Q: What is the target, and where does the binder sit?

A: The target is the flagellar protein FliJ from Alcaligenaceae. The binder, a 125-residue nanobody, is modelled against a helical surface that mixes alanines and leucines with polar and charged side chains.

Q: Here is the target: MASQSTLDTLIELARDRKTDAAQEFAKAVARAQQSKQRLQLLQNYRGEYETRMRTQAGVGIGGAQIANYNRFIAQLTDAYEQQELEIAQCEALVEHTRLAFLAEERKLKSFEILADRAEQRQTASEAKRTQKQFDEFAARAAFAGTNSRF

And here is the starting nanobody: QLQLQESGPGLVKPSETLSLTCTVSGGSVSGEDYYGGWIRQPPGKGLEWIGHIDYSGTTYYNPSLENRVTISVDTSKNQFSLKLSSVTAADTAVYYCARLYLSYGDGATFFLVYRGQGTLVTVSS

Computed backbone of the complex, before any changes:
């Protein structure tokens, strides 16, 4: 059985690990949110560009303008696909770090339970020792009183 | 060379369970820092992470899938699998198995991902 001092040390370590895991979870959540915001910016930019091109098409456009449009749309499509992959990776990391935090929380609670049980055993052992010392004192006093009064 | 190959039925009826297997060659499903995972892409939409499993058997699932996901590993066959229960038409997608590495650089933790070719699964009556 682990001593109360050893369990107190394990609890402190587990609490630190829980705090570190919570920080990693918070960082992952923030990165996921930033990644989604970047996708929204790409969507807005694409929408503005498409609107501009519709206006120019109403006036007439040349082959060079069509080629530039196609090249730019291809670049936006690549950026959009990369950003979607980044979002999926960030969401995977959010769940990974969330479960790591919950695992550290469970470890801390398990050590707290063990510490409570160890404290209960120590208290019971101390009470047993105190009773034994009292029983020995009473026995000595009775023996000494019997011998010394006669 | 690491290779990942998806296999399973391409058509699943609504309310049934979608079941896919990923066979790994040129590498192992069991190893430190190795995660086996699943990603999907519904038609006309972006990539969605489904979940992954580490070398100890711990699973990590996208909470948006409402506990419908089970990922498991069979080290004897060098395979890992996906089961997605109670499917609807919204689950129609190209499904990719993937190998994920948890990496650290420039003060940040991130996943590096290598994925297979993908397999289309259609949910239709």
């Amino acid at each position: 059985m682990a001593s109360q001092s050893t369990l107190d040390t394990l609890i402190e370590l587990a609490r630190d690990r829980k705090t570190d895991a919570a920080q990693e979870f918070a960082k992952a959540v923030a990165r996921a949110q930033q990644s989604k915001q970047r996708l929204q910016l790409l969507q807005n930019y694409r929408g503005e560009y498409e609107t501009r091109m519709r206006t120019q098409a109403g006036v007439g456009i040349g082959g060079a303008q069509i080629a530039n449009y196609n090249r730019f749309i291809a670049q936006l499509t690549d950026a959009y696909e990369q950003q979607e992959l980044e979002i999926a990776q960030c969401e995977a990391l959010v769940e990974h770090t969330r479960l790591a935090f919950l695992a550290e929380e469970r470890k801390l609670k398990s050590f707290e339970i063990l510490a409570d049980r160890a404290e209960q055993r120590q208290t019971a052992s101390e009470a047993k020792r105190t009773q034994k010392q009292f029983d020995e004192f009473a026995a000595r006093a009775a023996f000494a009183g019997t011998n010394s009064r006669f | 060379q690491l290779q990942l190959q998806e296999s399973g039925p391409g058509l699943v009826k609504p309310s049934e369970t979608l079941s896919l297997t990923c066979t790994v060659s040129g590498g192992s499903v069991s190893g430190e820092d190795y995660y086996g995972g699943w990603i999907r892409q519904p038609p006309g939409k972006g990539l969605e992470w489904i979940g992954h499993i580490d070398y100890s058997g711990t699973t990590y699932y996208n909470p948006s899938l409402e506990n419908r996901v089970t990922i498991s590993v069979d080290t004897s066959k060098n395979q890992f699998s996906l089961k997605l229960s109670s499917v609807t038409a919204a689950d129609t997608a190209v499904y990719y198995c993937a190998r994920l590495y948890l990496s650290y650089g420039d003060g940040a933790t991130f996943f590096l991902v290598y994925r297979g070719q993908g397999t289309l699964v259609t949910v239709s009556s």

How are mutations judged?

A: Every structure and every effect on binding is computed, resting on a model's assessment of the interface rather than on measurement. Each round mutates the incumbent, the best nanobody so far, and is compared with it. Numbering runs sequentially along each chain, with no antibody scheme.

Q: Is this binder improved by H52→M in CDR2 with L102→D and A108→D in CDR3?

A: It appears not; predicted binding worsens. H52 rests against target A92 and hydrogen-bonds to target H96, while the other two only graze the target. The variant cannot be placed reliably, and no single mutation can be blamed.

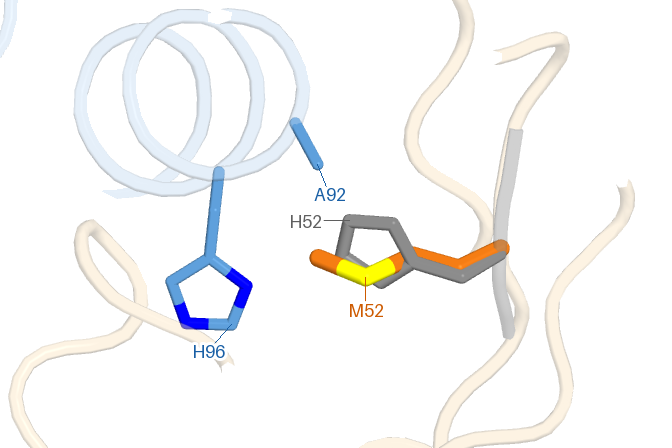
H52→M is overlaid on the earlier pose near target A92 and H96, with the old side chain gray, the new one orange and target residues blue. Each close-up shows one of several predicted models, with close polar atoms joined by dashes; the discussion ignores those that don't recur across predictions.

Q: If we make H52→Q alone, do we lose affinity?

A: Yes, predicted affinity falls, and the pose becomes uncertain. Glutamine can also hydrogen-bond, so the histidine ring's shape may be what lets it serve both target A92 and H96.

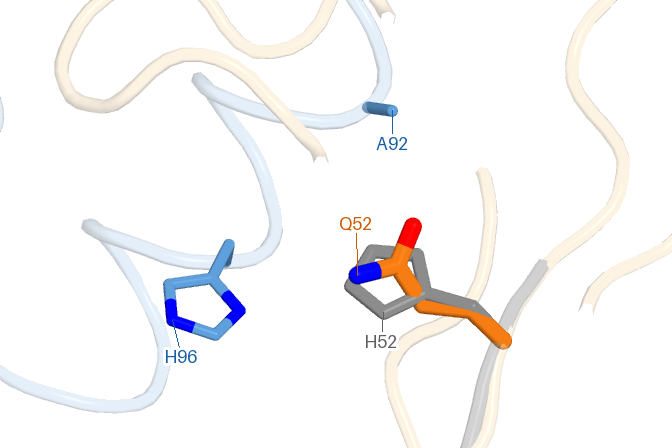
H52→Q is overlaid on the earlier pose beside target A92 and H96.

Q: Is Y35→G, in CDR1, predicted to strengthen or weaken binding?

A: It is predicted to weaken it. Y35 leans on target H96, and the variant has no dependable pose. Glycine removes the side chain, plausibly leaving that histidine unsupported.

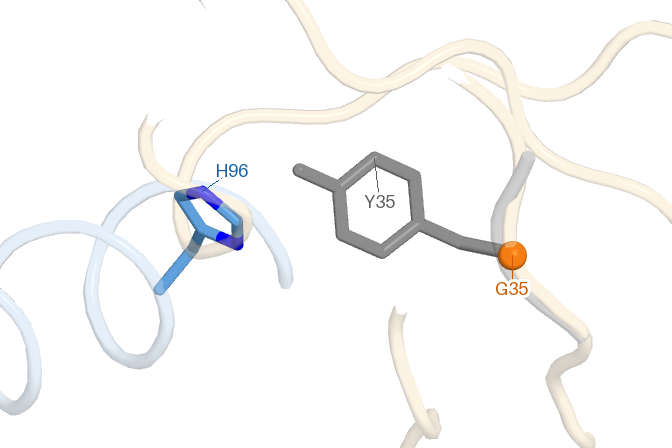
Y35→G is overlaid on the earlier pose beside target H96.

Q: Does Y60→T, in CDR2, improve the binder?

A: It appears not; modelled binding worsens. Y60 lies across target E95, H96 and L99. Threonine is probably too short to span them, though its placement is uncertain.

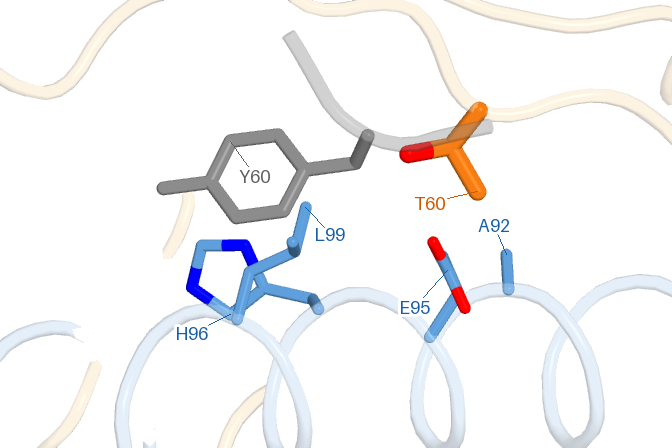
Y60→T is shown with target A92, E95, H96 and L99.

Q: If we make Y35→S, do we lose affinity?

A: Yes, computed affinity falls, with no clear pose. Serine keeps a hydroxyl but presumably cannot replace the ring against target H96.

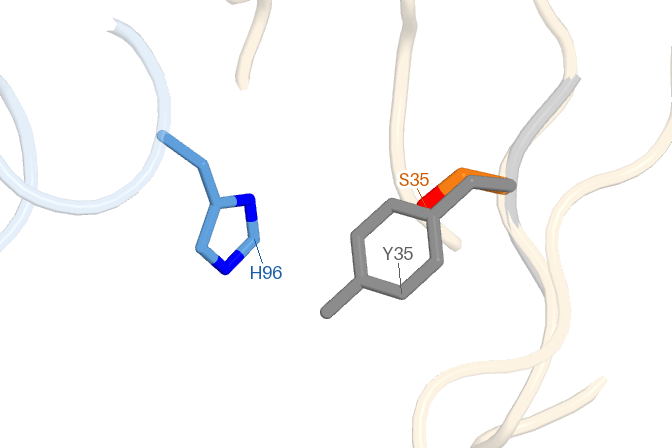
Y35→S is overlaid on the earlier pose near target H96.

Q: Should Y35→V strengthen or weaken binding?

A: It is predicted to weaken it, again without a settled pose. Valine is hydrophobic but short. Together with glycine and serine, it suggests that covering target H96 takes tyrosine's reach or flat face.

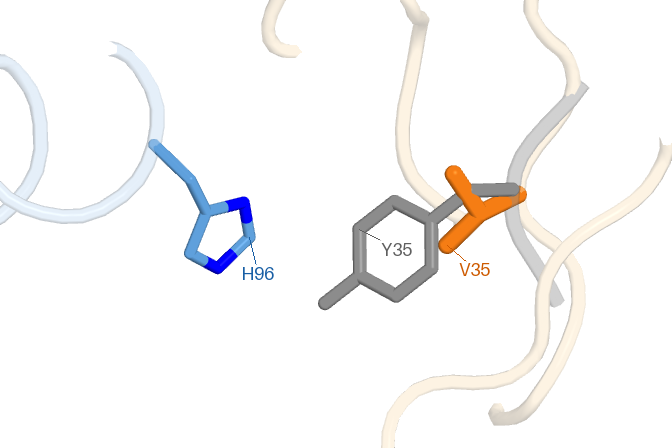
Y35→V is overlaid on the earlier pose next to target H96.

Q: Is the binder improved by L112→V in CDR3?

A: It appears so in the prediction, and this variant becomes the incumbent. L112 has no consistent contact, whereas V112 nestles against target L85 and Q89, with a backbone hydrogen bond to the latter.

The loop also seems to shift, since binder F110 now covers target A92, L93 and H96, where F111 lies in the starting design. The smaller side chain may let the loop settle differently.

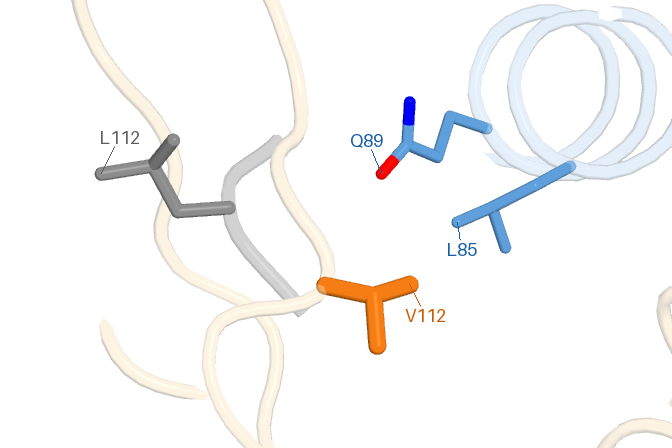
L112→V is shown with target L85 and Q89.

Q: Does F110→V, in the same loop, cost affinity?

A: Yes, predicted affinity falls sharply, and no reliable pose remains. Valine branches close to the backbone and probably cannot reach across target A92, L93 and H96 as phenylalanine does.

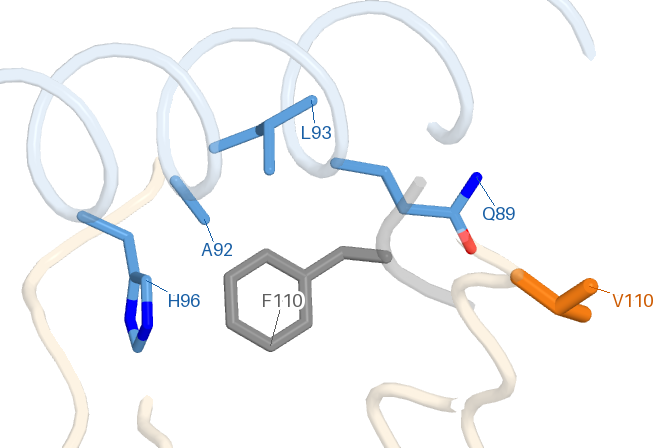
F110→V is overlaid on the earlier pose among target Q89, A92, L93 and H96.

Q: Is L102→Y expected to strengthen or weaken binding?

A: It is expected to weaken it. In the incumbent, L102 presses on target H96, and tyrosine keeps that contact while adding target L93. The contacts do not explain the loss.

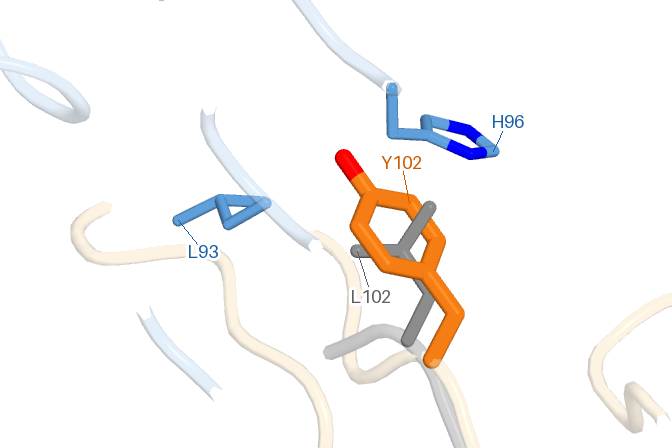
L102→Y is shown with target L93 and H96.

Q: Does V112→I improve the binder?

A: It appears not; predicted binding worsens. Isoleucine gives up valine's hold on target L85 and Q89, and binder L102 leaves target H96, although binder T109 gains a hydrogen bond to target E24. Like leucine, isoleucine may be too bulky here.

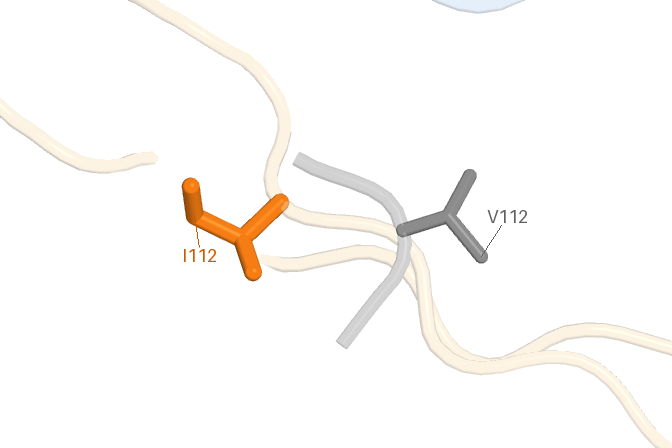
V112→I is shown with the old binder overlaid on the new pose and no target residue near enough to draw.

Q: If we make D106→W in CDR3, do we lose affinity?

A: Yes, computed affinity drops steeply. D106 has a backbone hydrogen bond with target R31, and the variant cannot be positioned with confidence. A small acidic residue likely suits the basic target K27 and R31 better than a large ring does.

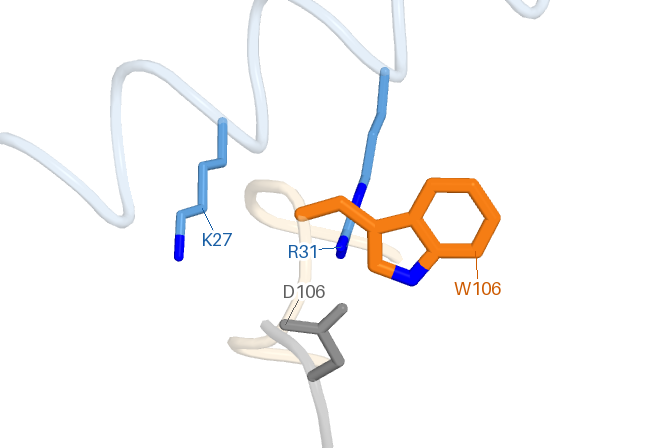
D106→W is overlaid on the earlier pose near target K27 and R31.

Q: Should Y35→R, together with T109→S and F110→H in CDR3, strengthen or weaken binding?

A: The combination is predicted to weaken it greatly. In the incumbent, Y35 and F110 both meet target H96, and T109 hydrogen-bonds to target R31. The new pose is unresolved. Added polarity around target A92, L93 and H96 may hurt, but the three effects cannot be separated.

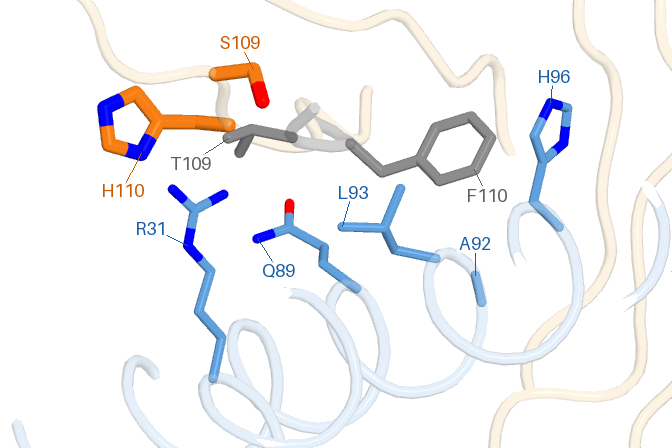
F110→H and T109→S are overlaid on the earlier pose with target R31, Q89, A92, L93 and H96.

Q: Is the binder improved by A108→L?

A: It appears not; modelled binding is far worse. The incumbent's A108 makes backbone hydrogen bonds with target E24 and R31. Such a close approach may leave no room for leucine, and the variant has no trustworthy pose.

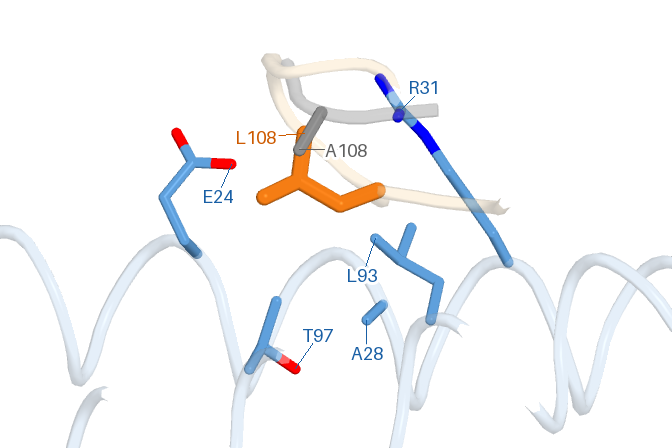
A108→L is overlaid on the earlier pose among target E24, A28, R31, L93 and T97.

Q: If we make V112→T, do we lose affinity?

A: No, predicted affinity is roughly kept, and the incumbent retains valine. Threonine has no stable contact with the target, and binder L102 leaves target H96. Isoleucine loses the same contacts and fares worse, so a valine-like size may matter more than the contacts themselves.

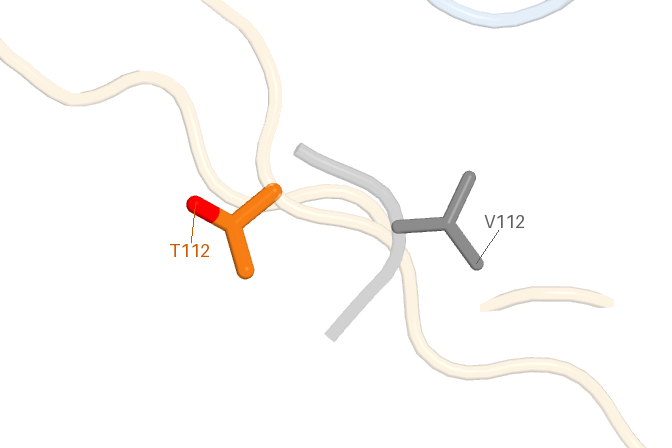
V112→T is shown with the old binder overlaid on the new pose and no target residue within drawing range.

Q: Are Y35→W, Y60→F and the CDR3 mutation G107→A together predicted to strengthen or weaken binding?

A: They are predicted to weaken it severely, leaving no clear pose. In the incumbent, Y35 meets target H96, Y60 meets target H96 and L99, and G107 skims target E24 and R31. The bigger ring, the missing hydroxyl or the stiffer loop could each be responsible.

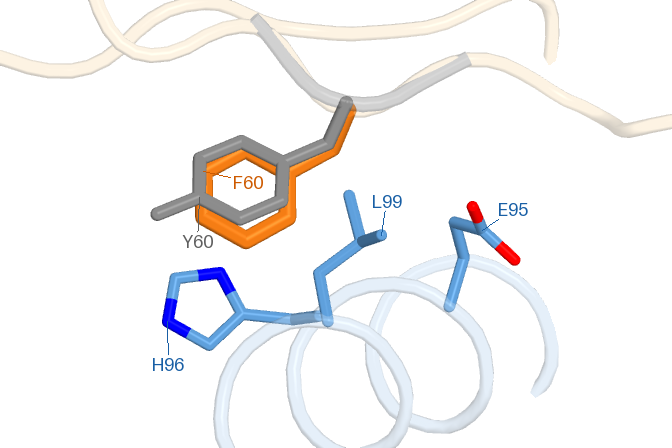
Y60→F is overlaid on the earlier pose beside target E95, H96 and L99.

Q: Is the binder improved by Y61→N in CDR2 with G107→H and F110→L?

A: It appears so; predicted binding strengthens, and all three enter the incumbent. Position 61 only brushes target E95, before and after. H107 lies against target R31 and hydrogen-bonds to it, where glycine hardly makes contact.

L110 keeps target A92 and L93 but releases target H96. That histidine also loses binder L102, while gaining a hydrogen bond with binder Y35. The new polar contacts may help, but no one mutation can take the credit.

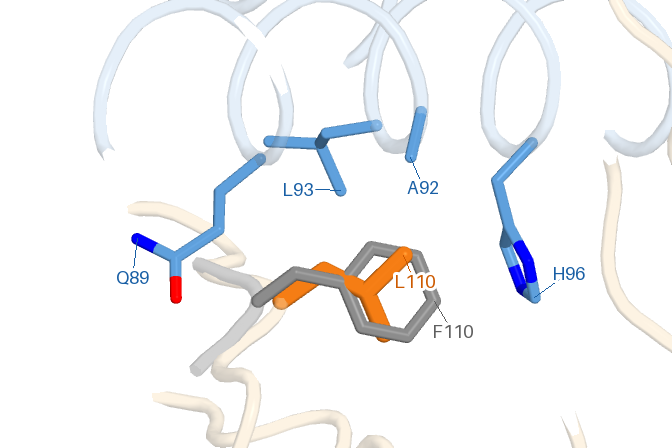
F110→L is shown with target Q89, A92, L93 and H96.

Q: If we make F111→N in CDR3, do we lose affinity?

A: No, we are predicted to gain it, and this becomes the incumbent. Both side chains merely graze target Q89, and binder V112 loses its contact with target L85, so the contacts do not explain the gain. A polar residue may simply suit a position that has left the hydrophobic patch.

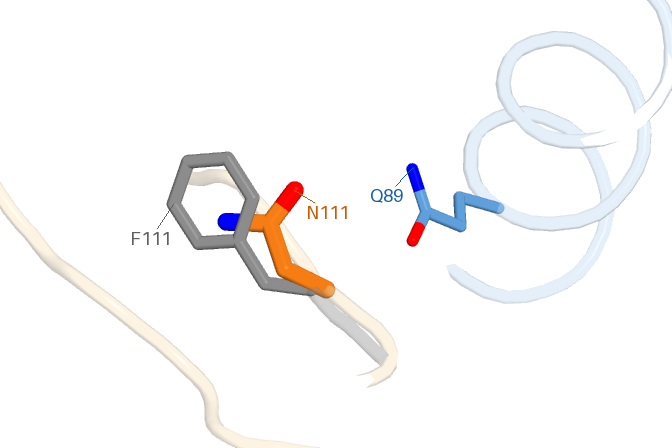
F111→N is shown with target Q89.

Q: Which design ranks best overall?

A: The one carrying Y61→N, G107→H, F110→L, F111→N and L112→V. Its predicted binding is far better than the starting design's, with moderate confidence in the modelled interface.

Its sequence is: QLQLQESGPGLVKPSETLSLTCTVSGGSVSGEDYYGGWIRQPPGKGLEWIGHIDYSGTTYNNPSLENRVTISVDTSKNQFSLKLSSVTAADTAVYYCARLYLSYGDHATLNVVYRGQGTLVTVSS

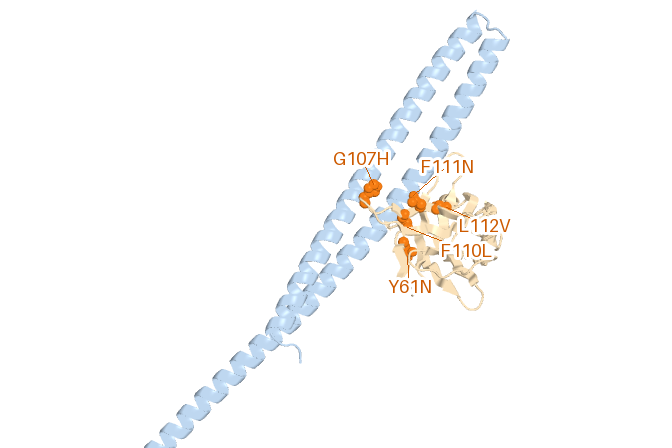
The whole final complex shows the target in pale blue and the binder in pale orange, with side chains that differ from the start as orange spheres.

Q: What does this target want from a binder?

A: The predictions favor rings around target H96, supplied by binder Y35, H52 and Y60. In the framework, W49 covers target A88, E91, A92 and E95, while L47 meets target L85 and P63 meets target E95, though no round tests those three.

In CDR3, they favor leucine or phenylalanine at 110 against target A92 and L93, compact valine or threonine at 112, and asparagine over phenylalanine at 111. Binder D106, H107 and A108 supply hydrogen bonds to target K27, R31 and E24, respectively.

They disfavor short side chains at binder positions 35, 60 and 110, glutamine at 52, and extra bulk at 102, 106, 108 and 112.